# Designing a minibinder against a Hymenobacter STAS/SEC14 domain-containing protein

Target sequence: MLTYSFTHPDGREYCRAEYNETDHWLQATWKGVVTTPDGQHGAAAMVQQLHLSQVPYLLNDNSQVLGPWFDSVDWLQRIWAPQTERLGLRYVAHVLQPHTEDDLGLLLQHNPFAGKFELQFFSTLADAAMWLRDCQRLDAQRGLQAPPPRATTA

Starting binder: MTAEEKALKLLKIYSKNGYLTKEEAKEMIEARFEFHGDEIKITFFGDDYPLVKVEDFDDDEILFYALVFVLGELNRRR

Here is the predicted structure of the unmutated complex.
């Protein structure tokens, strides 16, 4: 599975977008100061990985982000969310950066992804991963039940 | 310069710089556009999107679609 790694000219990696081969979900890890253009690079890589993997689970890890997360809630709602929903994204676990009360309040107040996929926030990577494993377990249980009748195909 | 030659030049620029400017992203999308007149067909990952005009995209859309295209092409050429 393809890994995208984005670095600033000084060699500092600010985003790694990869398929987690152990847990079978997409994982984006952000580090340091992330500008709006930087965020758009990682967002585009996630679209590529959703297409390649066809998995509906994303862990977005901001625990090592410094300063404000990129200021594009409108952009994410208008552009990224419809594309990722179309590609089958259903669950997003977001690991908060330290001291994130302002960002969390904004996201909760204006949840730009309502109706597209389920977004949950966590203080730790471990809790986010546990929640995604629970989502996978529930999906597997639903898949073990009788599926709905297939629609006629062309 | 053909649309394919323009696209390859822009891929080289992105590979060297790690970014496309707004003007380069616009040029990338327009190079793909030339096969469809003043409309663009955005094909993501085997699905066809309706044709749209470049003038209907805002700058964020142009940059995003250019980045998705560039990352896909770099992956195909690795």
């Amino acid at each position: 599975m393809l890994t995208y790694s984005f670095t600033h000219p000084d060699g500092r990696e600010y985003c790694r977008a990869e398929y987690n081969e152990t847990d079978h979900w997409l994982q984006a890890t952000w580090k340091g100061v992330v500008t709006t253009p930087d965020g758009q690079h990682g967002a585009a890589a996630m679209v590529q990985q959703l297409h390649l993997s066809q998995v509906p689970y994303l862990l977005n890890d901001n625990s090592q982000v410094l300063g404000p997360w990129f200021d594009s809630v409108d952009w994410l709602q208008r552009i990224w969310a419809p594309q990722t929903e179309r590609l089958g994204l259903r669950y997003v676990a977001h690991v908060l950066q330290p001291h994130t009360e302002d960002d969390l309040g904004l996201l909760l107040q204006h949840n730009p992804f309502a109706g597209k996929f389920e977004l949950q926030f966590f203080s730790t990577l471990a809790d986010a991963a546990m929640w995604l494993r629970d989502c996978q377990r529930l999906d597997a249980q639903r898949g073990l039940q009788a599926p709905p009748p297939r629609a006629t195909t062309a | 310069m053909t649309a394919e030659e323009k696209a390859l030049k822009l891929l080289k620029i992105y590979s060297k710089n790690g970014y496309l400017t707004k003007e380069e992203a616009k040029e990338m999308i327009e190079a793909r556009f030339e096969f469809h007149g003043d409309e663009i067909k955005i094909t993501f990952f085997g699905d066809d999107y309706p044709l749209v005009k470049v003038e209907d995209f805002d700058d964020d859309e142009i940059l995003f679609y250019a980045l998705v295209f560039v990352l896909g092409e770099l992956n195909r050429r690795r």

All structures and outcomes here are computed predictions, not laboratory measurements.

## Step 1: Y49D/L71F

What happens with Y49D/L71F, which changes a binder loop and helix 4?

Prediction: Predicted binding is reduced, so the starting design remains the parent, the design to beat. Its Tyr49 hydrogen-bonds to target Gln83 and Arg86, while its Leu71 nestles among target Tyr4, Phe6, Ala44 and Ala45. The variant cannot be placed reliably. Lost hydrogen bonds or crowding by phenylalanine could be responsible.

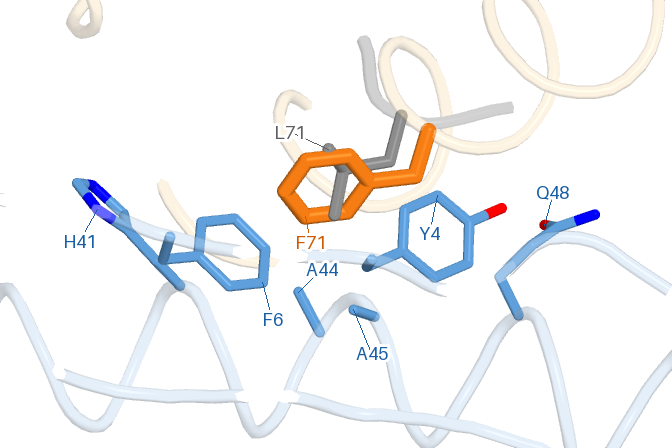
L71F, with the old side chain gray, the new one orange, and target residues including Tyr4, Phe6, Ala44 and Ala45 blue. Dashes in these pictures mark polar contacts in a single prediction; the description keeps to bonds found in a majority of the models.

## Step 2: R78E

Does R78E, a charge reversal at the binder's C terminus, matter?

Prediction: The mutation is predicted to be neutral and is not kept. Arginine only grazes target Leu2 and Thr3, and glutamate makes no lasting contact, so little seems at stake.

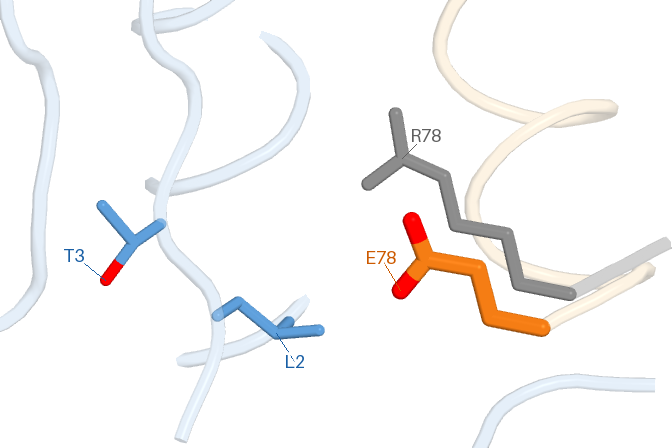
R78E beside target Leu2 and Thr3.

## Step 3: T43E

What does T43E do by adding a negative charge to helix 3?

Prediction: Predicted binding is greatly improved, and this variant becomes the parent. Neither threonine nor glutamate touches the target consistently here, so contacts do not explain the gain. Glutamate generally suits helices better than β-branched threonine and may steady this one.

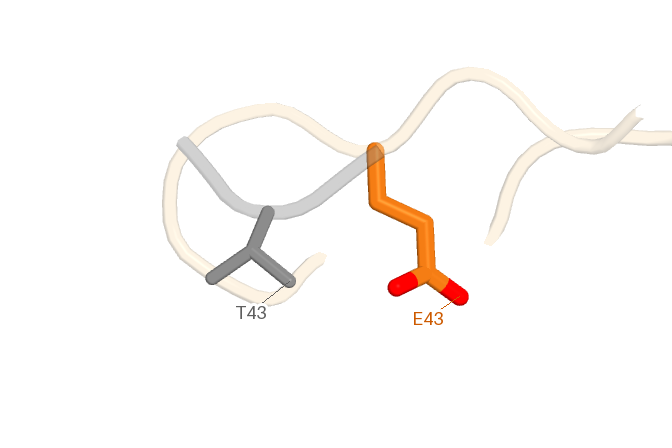
T43E, with no target residue close enough to draw.

## Step 4: V68W

How does V68W, a larger hydrophobic side chain in helix 4, fare?

Prediction: It is predicted to be strongly deleterious and is discarded. The parent's Val68 rests against target Ala44 and Val47, its backbone hydrogen-bonding to target Gln48. With tryptophan, no dependable binding arrangement emerges, suggesting too little room for the rings.

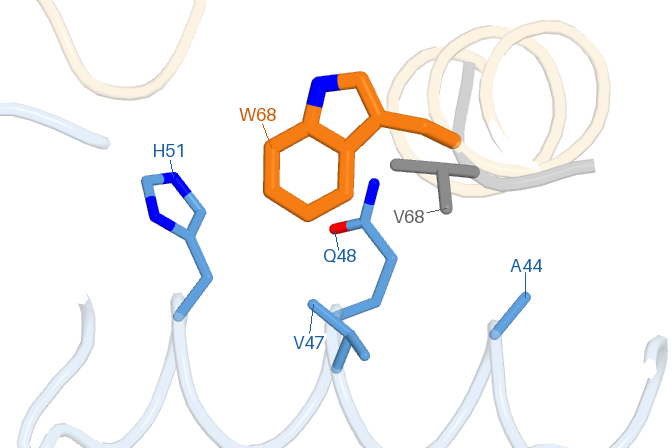
V68W near target Ala44, Val47, Gln48 and His51.

## Step 5: A66G

What follows when A66G removes a methyl group from helix 4?

Prediction: Predicted binding is improved, and the mutation is carried forward. Neither residue engages the target, but binder Phe44 gains contacts with target Val47, His51 and Leu87. Meanwhile, binder Phe45 leaves target His51, and binder Asp60 loses its hydrogen bond to target Gln40. Glycine usually destabilizes helices, but here it may let them settle differently.

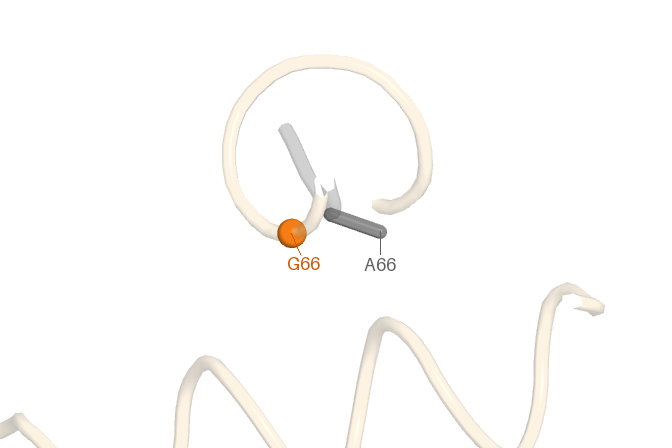
A66G, with no target residue within drawing range.

## Step 6: F45Y

Does adding a hydroxyl to helix 3 through F45Y make a difference?

Prediction: Predicted binding is essentially unchanged, so the parent keeps Phe45. Tyrosine preserves the contact with target Gln83 and adds target Arg86, while binder Phe64 loses target Trp80. These changes may offset each other.

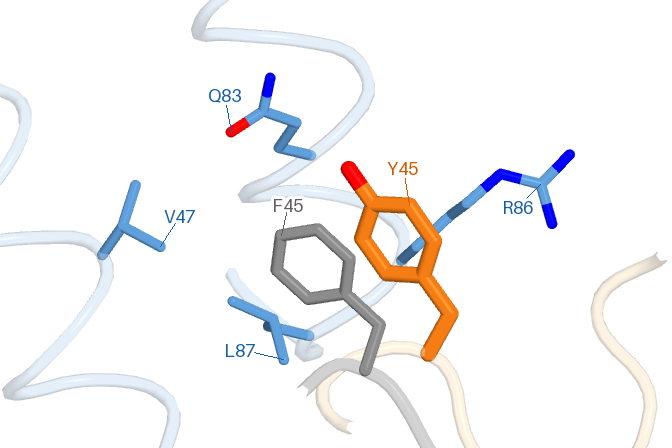
F45Y near target Val47, Gln83, Arg86 and Leu87.

## Step 7: D60E/N75Q

What comes of D60E/N75Q, which lengthens two polar side chains in helix 4?

Prediction: The pair is predicted to be beneficial, and both mutations join the parent. Binder Glu60 retains aspartate's contact with target Trp75 and salt bridge to target Arg78. Where asparagine met only target Leu2, binder Gln75 also reaches target Met1 and Leu52 and hydrogen-bonds to the Leu2 backbone. Binder Leu74 and Arg76 pick up target Leu2 and Thr153, respectively. Glutamine's reach is a plausible cause, but neither mutation is tested alone.

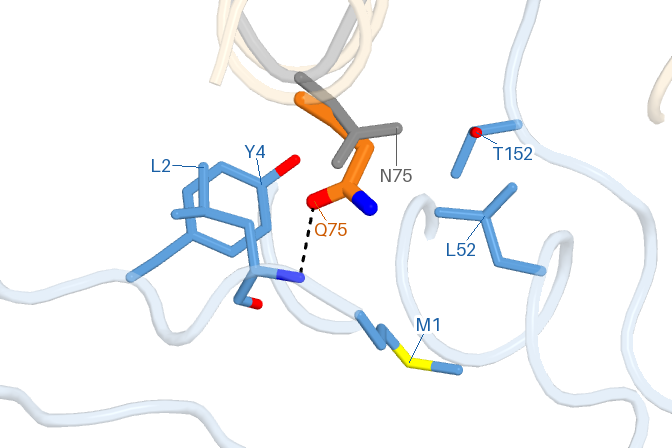
N75Q near target Met1, Leu2, Tyr4 and Leu52.

## Step 8: V68Y/Q75L

How does helix 4 respond to V68Y/Q75L, which adds a ring and removes an amide?

Prediction: Predicted binding is sharply reduced, and the parent stands. Binder Tyr68 loses valine's contact with target Ala44. Binder Leu75 still touches target Leu2 and Leu52 but lacks glutamine's hydrogen bond to Leu2. Binder Glu60 also approaches the like-charged target Asp74. Either mutation could contribute.

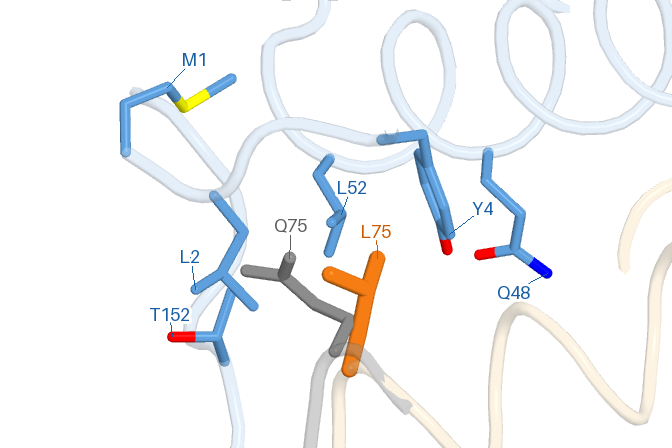
Q75L near target Met1, Leu2, Tyr4 and Leu52.

## Step 9: E60W

What if E60W trades a charge in helix 4 for a large aromatic group?

Prediction: The trade is predicted to be deleterious and is dropped. Tryptophan lies against target Thr36 and Gln40, giving up target Trp75 and the salt bridge to target Arg78. The new packing apparently cannot replace those interactions.

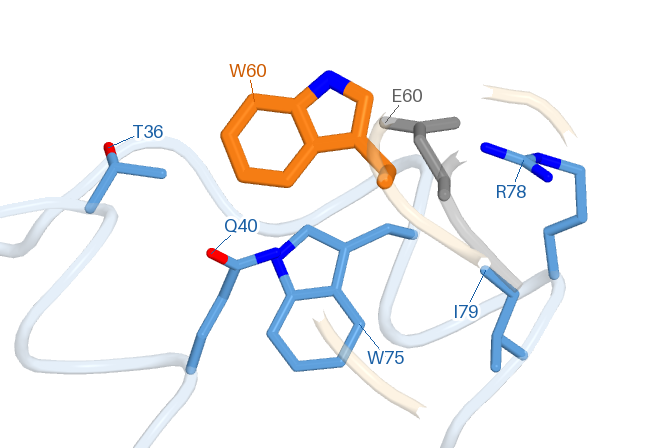
E60W among target Thr36, Gln40, Trp75 and Arg78.

## Step 10: E60A/F69G

What is the effect of trimming two helix 4 side chains with E60A/F69G?

Prediction: Predicted binding is greatly reduced, and neither mutation is kept. Alanine only brushes target Arg78 and Ile79 and cannot form the salt bridge. Binder Phe69 had only a marginal contact with target Gln48, and glycine has none. The missing charge, a loosened helix or both may be responsible.

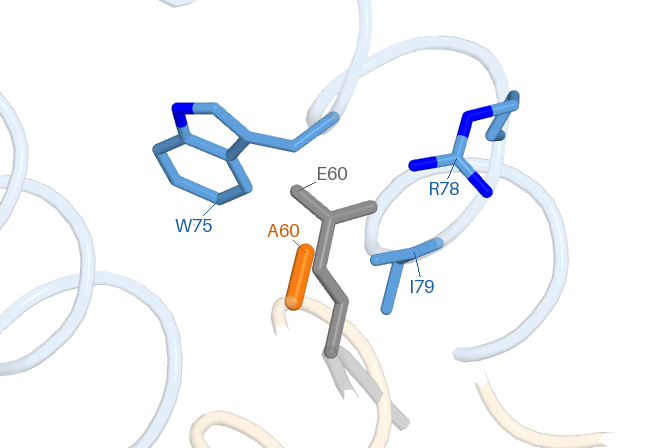
E60A beside target Trp75, Arg78 and Ile79.

## Step 11: L71W

How does enlarging a helix 4 leucine through L71W turn out?

Prediction: This mutation is predicted to be highly deleterious, so the parent retains Leu71. Leucine fits among target Tyr4, Phe6, Ala44 and Ala45, with a backbone hydrogen bond to Tyr4. The tryptophan variant's placement is uncertain, as with the phenylalanine-containing variant in step 1, hinting that this site disfavors bulky rings.

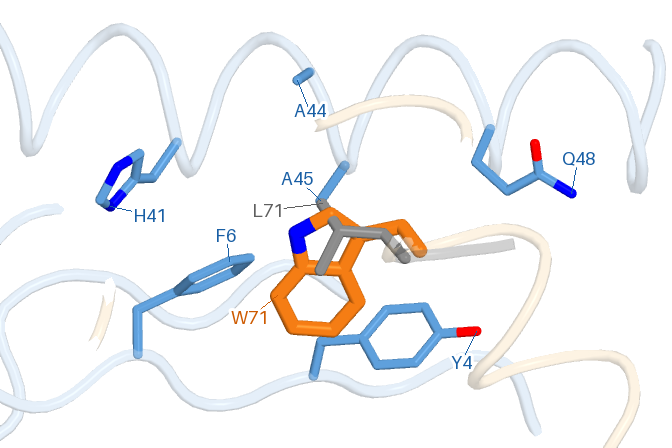
L71W among target Tyr4, Phe6, Ala44 and Ala45.

## Step 12: Q75M

What happens when Q75M swaps a helix 4 amide for a nonpolar chain of similar length?

Prediction: Predicted binding is much reduced, and glutamine stays. Methionine touches target Tyr4 and Leu52 but loses target Met1 and Leu2, including the hydrogen bond to the Leu2 backbone. Binder Leu74 and Arg76 also lose contacts. Length alone seems insufficient without the amide.

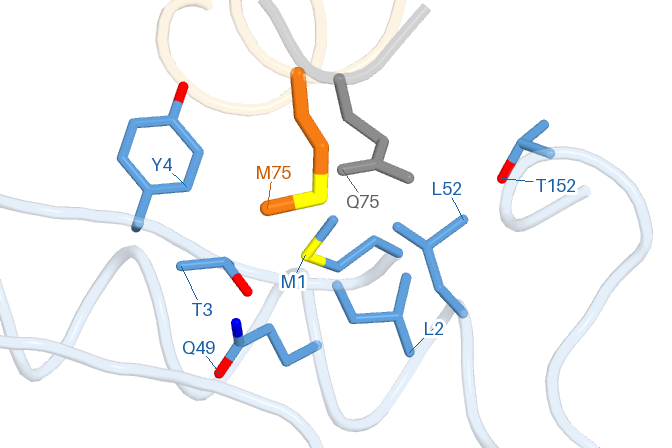
Q75M near target Met1, Leu2, Tyr4 and Leu52.

## Step 13: E55D

Does shortening an acidic loop residue with E55D have an effect?

Prediction: The change is predicted to be neutral and is not adopted. Neither side chain holds a contact with the target. Binder Arg76 loses target Thr153, which suggests that contact matters little.

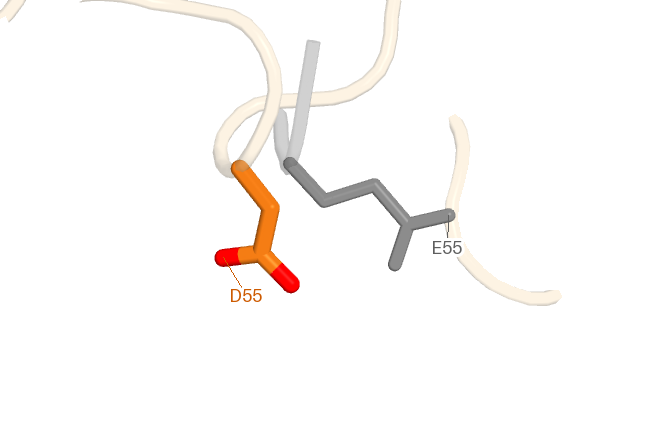
E55D, with no target residue near enough to show.

## Step 14: A7L

What does A7L do by adding hydrophobic bulk to helix 1?

Prediction: It is predicted to be strongly beneficial and enters the parent. Neither alanine nor leucine contacts the target steadily. Elsewhere, binder Glu43 gains a hydrogen bond to target His51 and contacts with target His51 and Arg150, while binder Phe44, Phe45 and Tyr49 lose packing against target Val47, Gln83 and Arg86, respectively. Leucine may alter the binder's internal packing and so reposition helix 3.

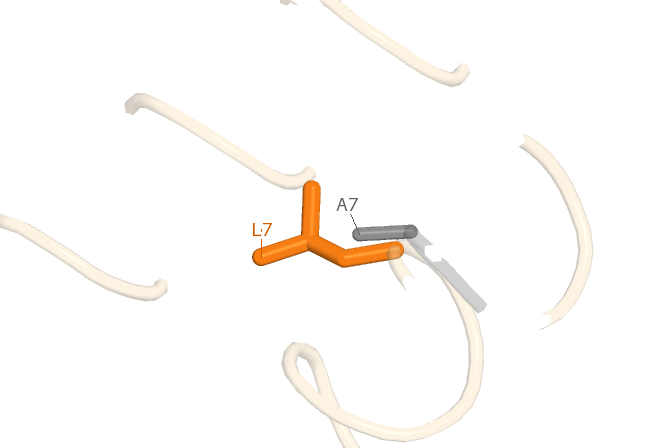
A7L, with no target residue close enough to appear.

## Step 15: L74F/R78S

How does L74F/R78S, in helix 4 and the binder's tail, compare with the parent?

Prediction: Predicted binding is about the same, and the parent is retained. Leucine and phenylalanine alike only skim target Leu2, while serine has less contact with it than arginine does. Both positions appear peripheral.

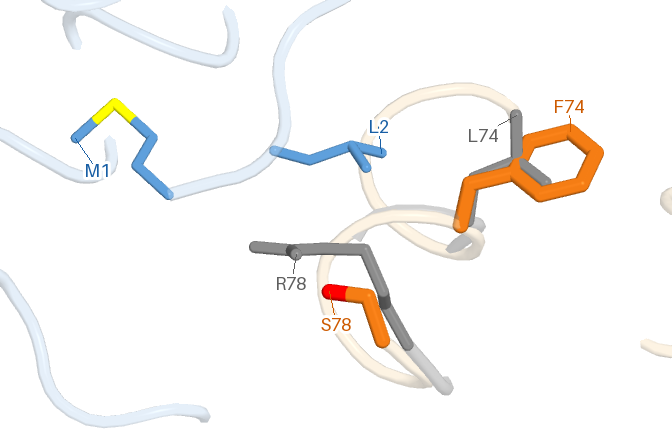
L74F/R78S beside target Met1 and Leu2.

## Step 16: E61S

What results from E61S, a small, uncharged replacement early in helix 4?

Prediction: Predicted binding is sharply reduced, so the parent keeps Glu61. Glutamate lies against target Ile79, whereas serine hardly reaches it or target Trp75. The binder shifts: its Phe45 gains target Val47, Gln48 and His51, but its Tyr14 and Glu43 lose hydrogen bonds to target His41 and His51, respectively. The longer side chain may help hold the binder in position.

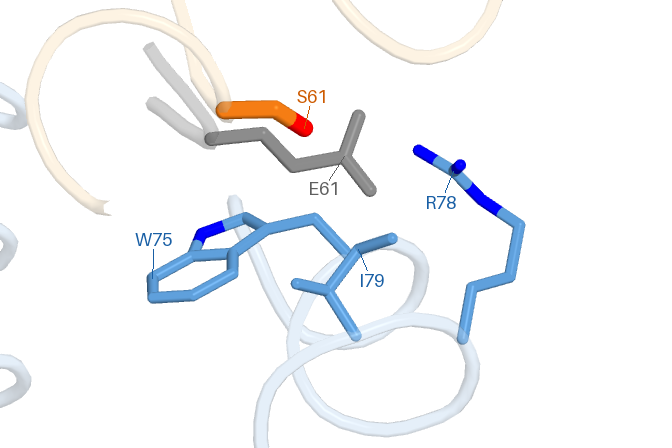
E61S near target Trp75, Arg78 and Ile79, with the old binder overlaid on the new pose.

## Step 17: F44N

What if F44N replaces a helix 3 ring with a small amide?

Prediction: The mutation is predicted to be strongly deleterious and is rejected. Binder Phe44 contacts target His51, Gln83 and Leu87, and its backbone hydrogen-bonds to target Gln83 and Arg86. Asparagine maintains none of this. Binder Glu43 also loses its bonds to target His51 and Arg150, and binder Tyr65 its hydrogen bond to target Arg86. The ring probably anchors these polar interactions.

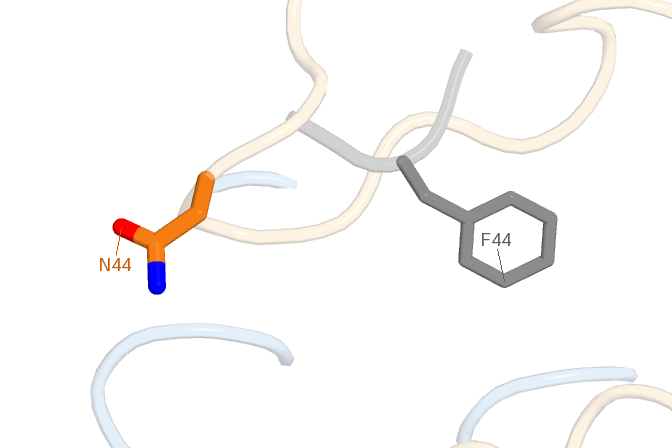
F44N, with no target residue in drawing range.

## Step 18: E60F

How does E60F, placing a phenyl ring near the start of helix 4, fare?

Prediction: Predicted binding is greatly reduced, and the parent stays. Glutamate contacts target Trp75 and pairs with target Arg78, whereas the variant finds no convincing placement. As with tryptophan and alanine, losing the negative charge is a likely factor.

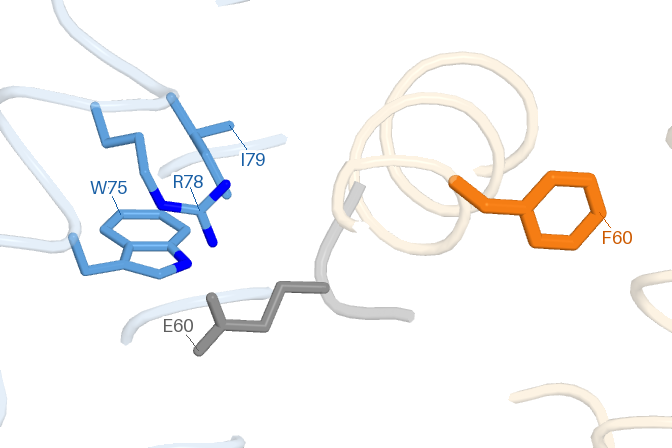
E60F near target Trp75, Arg78 and Ile79, with the variant overlaid on the parent's pose.

## Step 19: F64Y

What does F64Y change by adding a hydroxyl to a helix 4 ring?

Prediction: It is predicted to be deleterious and is not kept. Tyrosine retains target Ala44, Trp75 and Ile79 but exchanges target Val47 for Ala43 and Trp80. Despite gains by binder Phe44 and Val68, binder Tyr65 loses packing against target Gln83 and its hydrogen bond to target Arg86. A hydroxyl may sit poorly in this hydrophobic patch and disturb its neighbors.

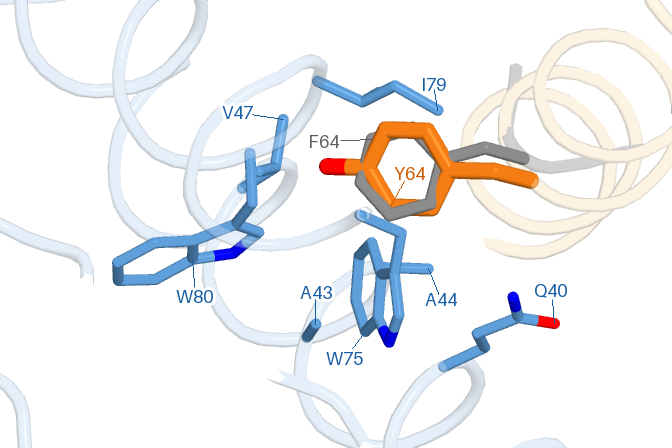
F64Y among target Ala43, Ala44, Val47, Trp75, Ile79 and Trp80.

## What this target wants from a binder

The best design carries A7L/T43E/D60E/A66G/N75Q, and its predicted binding is greatly improved over the start.

Final binder: MTAEEKLLKLLKIYSKNGYLTKEEAKEMIEARFEFHGDEIKIEFFGDDYPLVKVEDFDDEEILFYGLVFVLGELQRRR

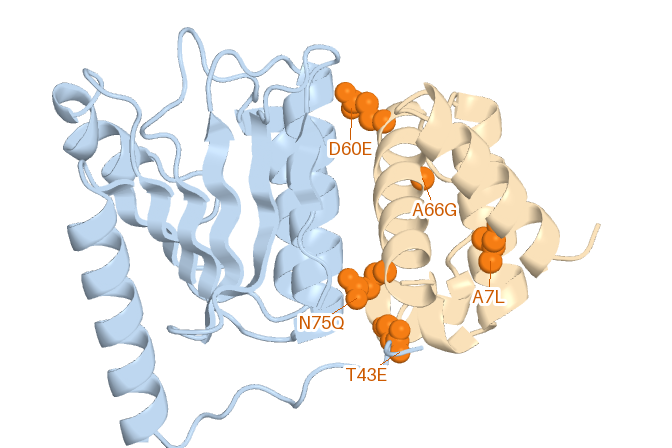
The final complex, with the target pale blue, the binder pale orange, and side chains that differ from the start as orange spheres.

The predictions favor a closely fitted hydrophobic face on binder helix 4: Phe64, Leu67, Val68 and Leu71, gathered around target Ala44. On helix 3, they favor aromatic Phe44 against target His51, Gln83 and Leu87.

Around this core, they favor an acidic binder residue 60 for target Arg78, the length of binder Glu61 against target Ile79, and the amide of binder Gln75 for the target's Leu2 backbone. In the final model, binder Glu43 also pairs with target His51 and Arg150, binder Tyr14 with target His41, and binder Tyr65 with target Gln83 and Arg86. Binder Leu7 and Gly66 are favored too, apparently through indirect effects.

The predictions argue against bulky rings at binder positions 68 and 71, a hydroxyl at 64, nonpolar replacements at 60 and 75, and small polar ones at 44 and 61.